Nanobody mutations against a ChsH2 OB-fold protein

The target was the ChsH2 C-terminal OB-fold domain-containing protein from Leptospiraceae.

Target sequence, possibly one domain of the protein: MNTSGELGRTIPAVKCKDCGTPHPKGIAACPACGSMNLEDYEARGTGAIYTYSVNTFVPMGKHKARAPYCMAVVETDDKMRITAIVEMPDANTAKIGDKVQFKAYEDKLTPIFERV

Starting nanobody, numbered sequentially along the chain: QVQLVESGGGLVQPGGSLRLSCAASGIIDDIYYMGWYRQAPGKQRELVARSDHLGILIYADSVKGRFTISRDNDKSTVYLQMNSLKPEDTAVYYCNITYDDGYSIEPVASWGQGTQVTVSS

All structures and binding outcomes here were predicted by computation, and none was measured in an assay.

Design 1 combined D30S and Y32F in CDR1 with E106M in CDR3, and its predicted affinity was lower than the starting nanobody's. The mutations removed two negative charges and a tyrosine hydroxyl. Neither nanobody could be placed reliably on the target, so no contact explained the difference, and the starting sequence remained the working design.

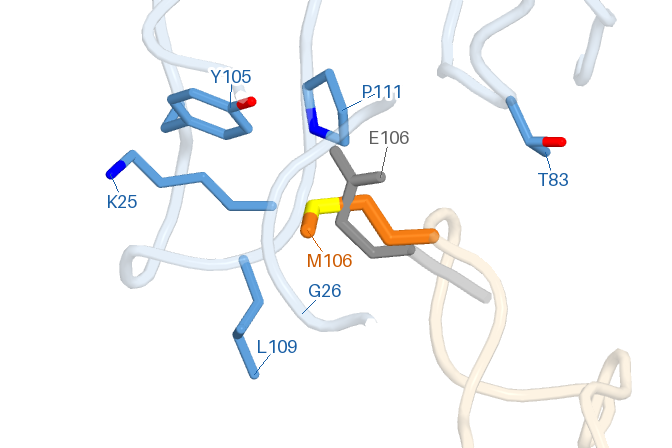
E106M near target K25, G26 and L109, with the old binder laid onto the new pose (old side chain gray, new one orange, target residues blue). Each close-up shows one of several predicted models, with close polar atoms joined by dashes; the description keeps to bonds found in a majority of the models.

Design 2, Y33N in CDR1, was predicted to diminish binding. A small polar amide replaced an aromatic ring, but with the binding mode still uncertain, neither had an identifiable partner.

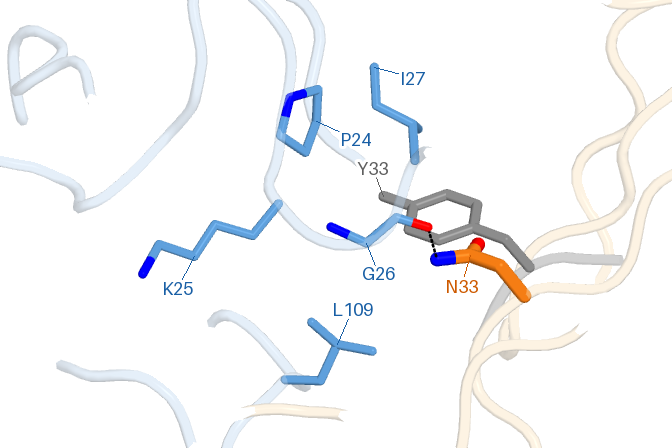
Y33N with target K25, G26, I27 and L109.

Design 3 put D100Y, S104K and P107V into CDR3, and predicted affinity was lower. The loop became more positive and lost a proline's backbone constraint without finding a definite position on the target.

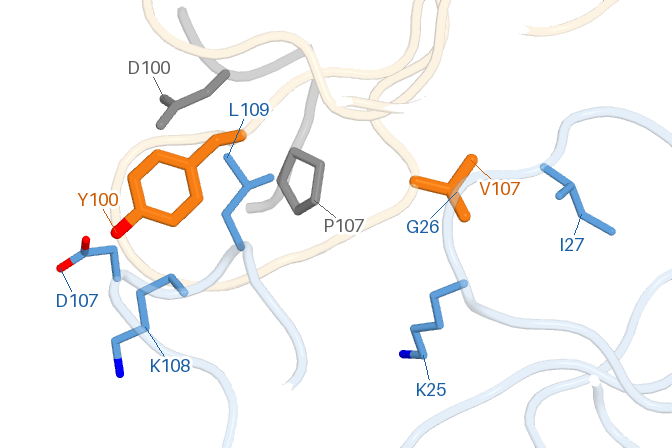
D100Y and P107V beside target K25, G26, K108 and L109.

Design 4 joined D30S and Y33H in CDR1 to G102N in CDR3, a set predicted to diminish binding. It removed a charge, shrank a ring and replaced a flexible glycine. The complex was too uncertain to show which change mattered.

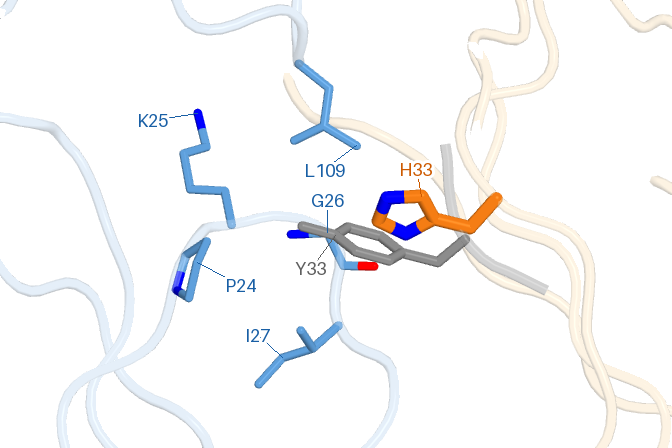
Y33H alongside target K25, G26, I27 and L109.

With I31K in CDR1, design 5 had lower predicted affinity. A branched hydrophobic side chain became long and positively charged, and there were no dependable contacts to interpret.

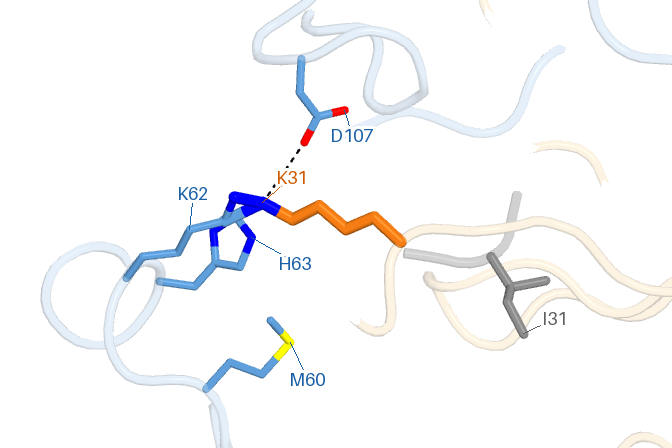
I31K near target M60, K62, H63 and D107.

Design 6 tested the CDR3 mutation D100Y alone, and it was predicted to diminish binding. Trading this carboxylate for a ring was therefore unfavorable even without its companions from design 3, though the structural cause was unresolved.

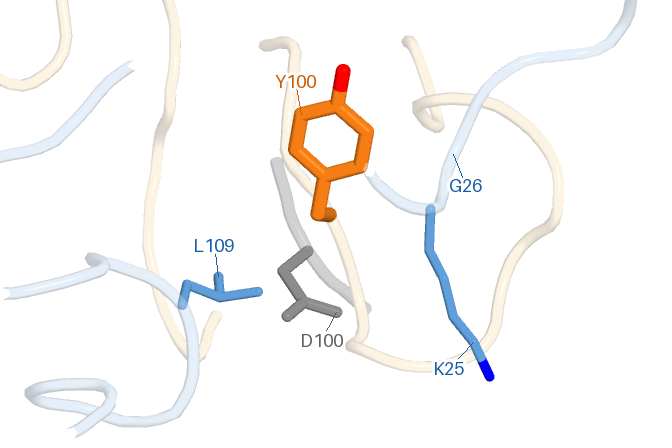
D100Y with target K25, G26 and L109, the old binder superimposed on the new pose.

Design 7 carried Y32E in CDR1, and predicted affinity came out lower. It added an acid to a loop already holding D29 and D30, but no trustworthy structure linked that charge to the result.

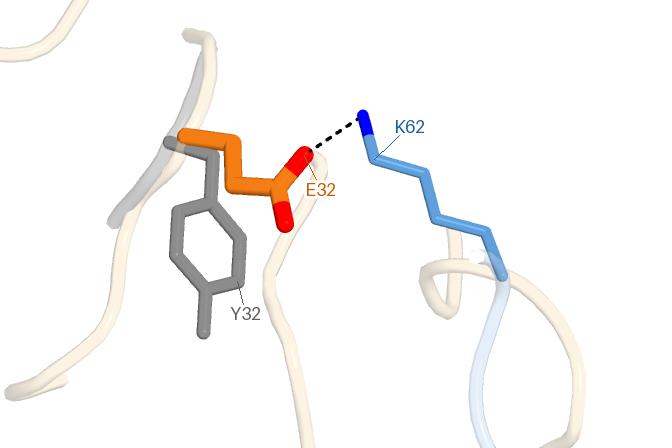
Y32E and target K62, with the old binder overlaid on the new pose.

Design 8 carried I56V in CDR2 and was predicted to boost binding. The nanobody now took up a well-defined position, with V56 against T83 on a target strand. Valine keeps isoleucine's branching with one carbon fewer, which may have fitted better beside the threonine, although the isoleucine's own contacts were unknown. This became the working design.

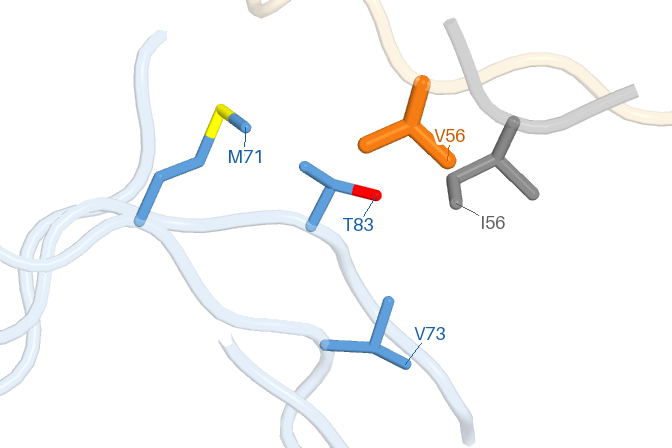
I56V with target M71, V73 and T83.

Design 9 added H53N and L54V in CDR2 and I105L in CDR3, and predicted affinity was much lower. In the working design, H53 had rested on target T110 and L54 on target M71, T83 and A84, while I105 only grazed target K108. The variant had no reliable placement. Shortening two side chains that reached the target's strands was a plausible cause, but the three mutations were not tested separately.

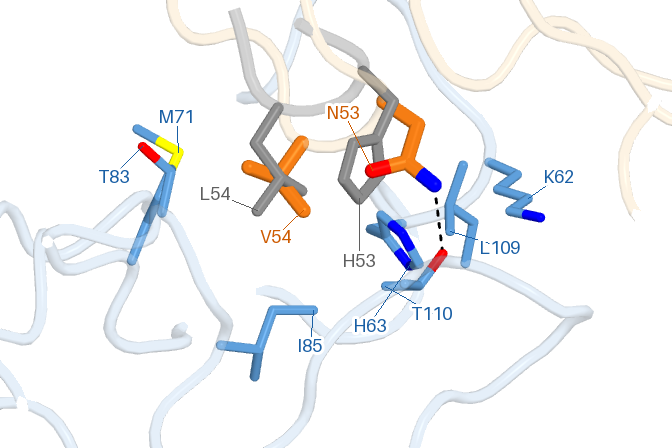
L54V and H53N among target M71, T83, L109 and T110.

Design 10, Y32D in CDR1, was predicted to diminish binding sharply. The tyrosine had lain against target L109, and with aspartate the binding mode became uncertain. A short, charged group was probably a poor neighbor for that hydrophobic leucine.

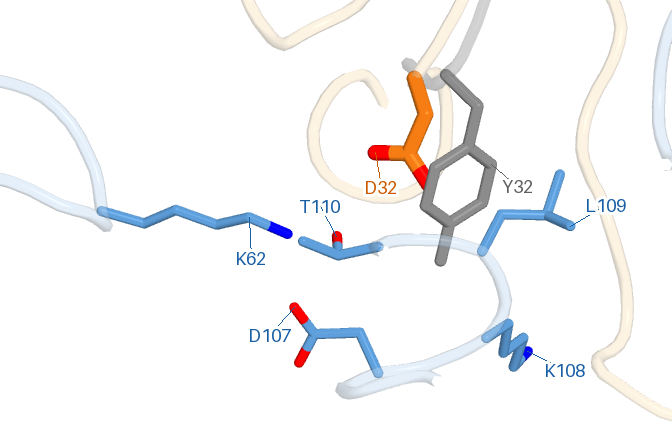
Y32D laid onto the earlier design's pose, near target K62, D107 and L109.

Design 11 brought together Y33V in CDR1, R50T in CDR2 and T98F in CDR3, and its predicted affinity was much higher. All three positions faced one target loop. Previously, Y33 had pressed against target G26 and I27, R50 had leaned on target I27, and T98 had hydrogen-bonded to the backbone of target G26. Afterward, the smaller V33 and T50 only brushed the loop, while F98 gave up the hydrogen bond and spread across target G26, I27 and A28.

The nanobody also shifted. Its I31 gained contact with target D107 and L109, and framework Y37 formed a hydrogen bond to the backbone of target A28. Meanwhile, Y32 eased away from target L109, and D52 lost its hydrogen bond and packing with target T83. Shrinking two bulky residues may have made room for the phenyl ring to cover the loop, but the gain could be credited only to the set. All three mutations joined I56V in the working design.

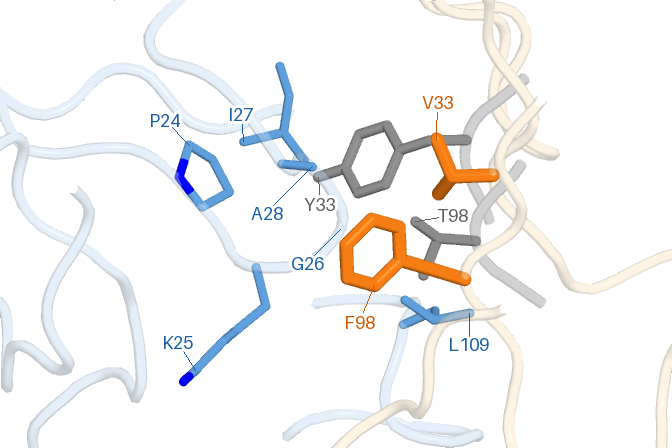
T98F and Y33V beside target G26, I27, A28 and L109.

Design 12 introduced S104R in CDR3, which was predicted to diminish binding greatly. The backbone of S104 had made a hydrogen bond to target K108, whereas the variant could not be positioned with confidence. Arginine has the same backbone groups, so the likelier trouble was its bulk or its positive charge near a target lysine.

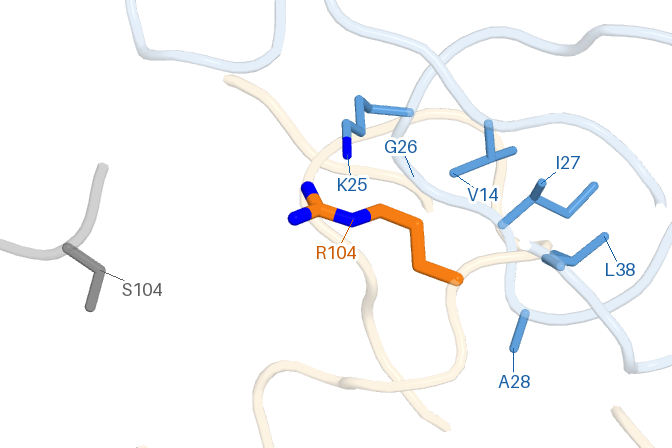
S104R superimposed on the earlier design's pose, with target K25, G26, I27 and A28.

For design 13, D29T in CDR1, predicted affinity was far lower. D29 had made only glancing contact with target K62, yet the complex became ill-defined without it. Lost attraction to the lysine may have contributed, but so light a contact did not explain the size of the drop.

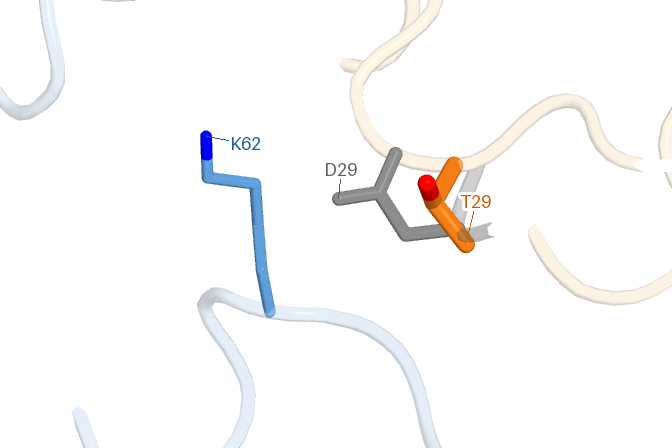
D29T next to target K62.

Design 14 placed Y99K in CDR3 and was predicted to diminish binding severely. Y99 had only skimmed target L109, and the lysine variant lacked a settled binding mode. The contacts said little here, though the ring may have supported the shape of CDR3.

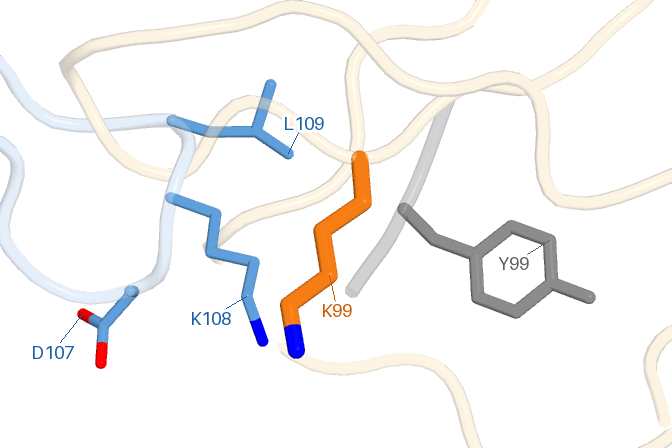
Y99K overlaid on the earlier design's pose, near target D107, K108 and L109.

Design 15 combined I31V in CDR1 with F98V and E106Y in CDR3, giving much lower predicted affinity. I31 had touched target K62, D107 and L109, but V31 held no consistent contact. V98 only grazed target G26 and L109, where F98 had covered target G26 through A28. Replacing E106 removed a salt bridge to target K25 and left the tyrosine in faint contact with target K108. Lost packing and lost charge pairing could both have contributed.

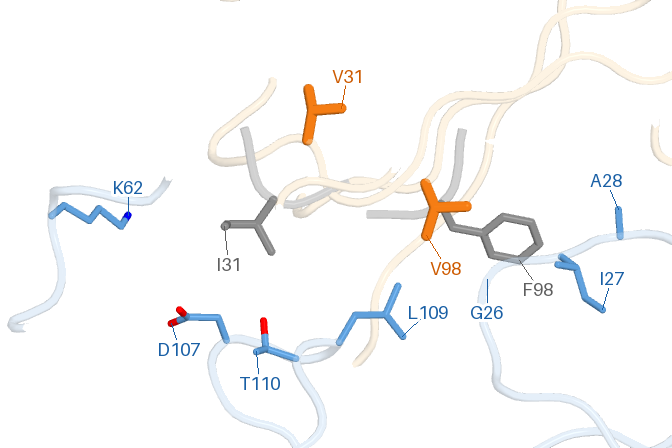
F98V and I31V with target G26, I27, A28, K62 and L109.

Design 16 placed Y32G in CDR1, and predicted affinity was higher. Tyrosine and glycine alike made only marginal contact with target L109, and the differences appeared elsewhere. Nanobody D30 gained a salt bridge to target K62 and packing on target L109, and H53 gained a hydrogen bond to that leucine's backbone. In exchange, I31 stopped packing against target D107 and L109, as did F98 against target I27. Glycine's small size and backbone freedom may have let CDR1 rearrange in a way the other residues tried here did not. Y32G was carried into the working design.

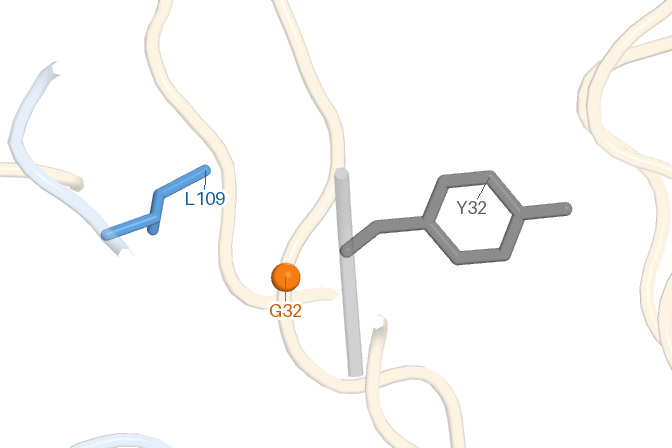
Y32G beside target L109.

Design 17 made G32D in CDR1 with F98W and I105Y in CDR3, and was predicted to diminish binding substantially. F98 had been seated against target K25, G26 and L109, while G32 and I105 lightly touched target L109 and K108, respectively. No dependable arrangement remained. Aspartate at position 32 had already fared badly alone, so the larger rings could not be blamed with certainty.

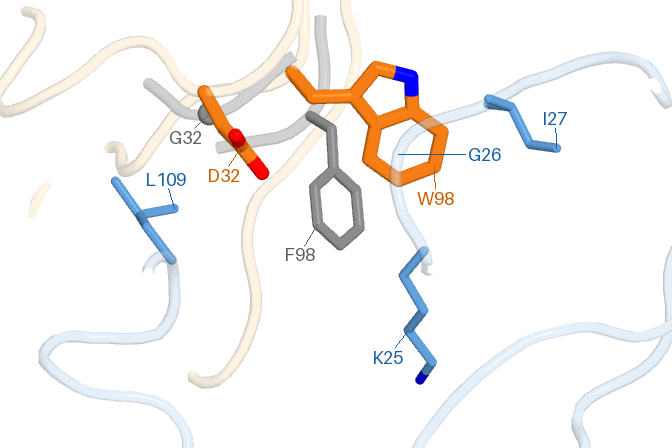
F98W and G32D near target K25, G26, I27 and L109.

Design 18 paired L54Y and I58V in CDR2 with F98S in CDR3, and predicted affinity was far lower. Y54 kept the leucine's contacts with target M71 and T83 and added a hydrogen bond to the backbone of target L109. However, V58 scarcely reached target P31, against which I58 had packed, and S98 retained only a light touch on target G26. Nanobody V33 and T50 also lost their packing on target G26 and I27, and H53 lost its hydrogen bond to target T110. The new hydrogen bond apparently could not offset this wider loosening.

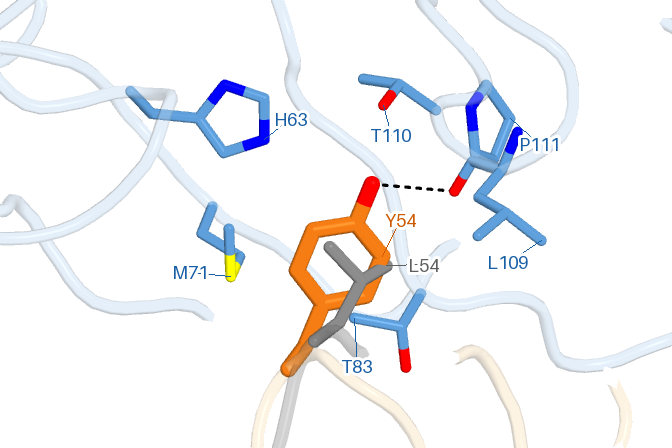
L54Y among target M71, T83, L109 and T110.

The best overall was design 16, carrying Y32G, Y33V, R50T, I56V and T98F. Its predicted affinity was much higher than the starting nanobody's, and its interface was modelled with confidence.

Final sequence: QVQLVESGGGLVQPGGSLRLSCAASGIIDDIGVMGWYRQAPGKQRELVATSDHLGVLIYADSVKGRFTISRDNDKSTVYLQMNSLKPEDTAVYYCNIFYDDGYSIEPVASWGQGTQVTVSS

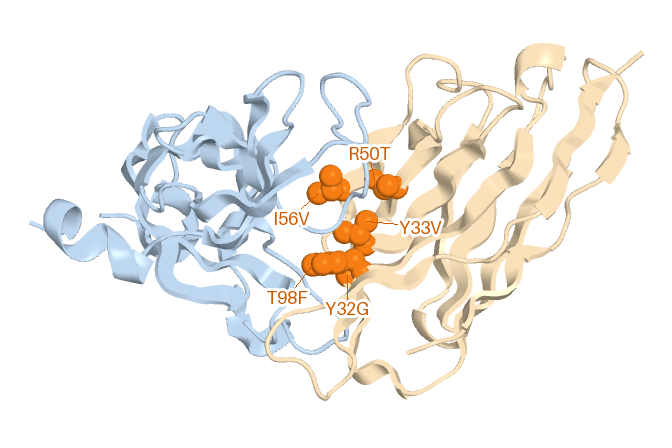
The whole final complex, with the target pale blue, the nanobody pale orange and side chains that differ from the start as orange spheres.

The predictions favored a binder that covered the target's K25 to A28 loop and L109, using phenylalanine at nanobody position 98 together with compact residues at 33 and 50. Designs with valine, serine or tryptophan at 98 fared much worse, though each held other mutations. In CDR2, the favored residues were valine at 56 and leucine at 54 against the target surface formed by M71 and T83, isoleucine at 58 against target P31, and histidine at 53 for hydrogen bonds to target L109 and T110. Framework Y37, R45 and W111 extended the interface over target A28 and M36.

Around this packing, the predictions favored acids facing the target's lysines: nanobody D30 with K62, D100 with K108 and E106 with K25. They also favored glycine at nanobody position 32, with S104 and P107 retained beside target K108. Changes to avoid were an acid at 32, lysine at 31 or 99, arginine at 104, and combinations that stripped away packing. Light contact did not make a position safe to mutate, since replacing either D29 or Y99 of the nanobody was predicted to diminish binding greatly.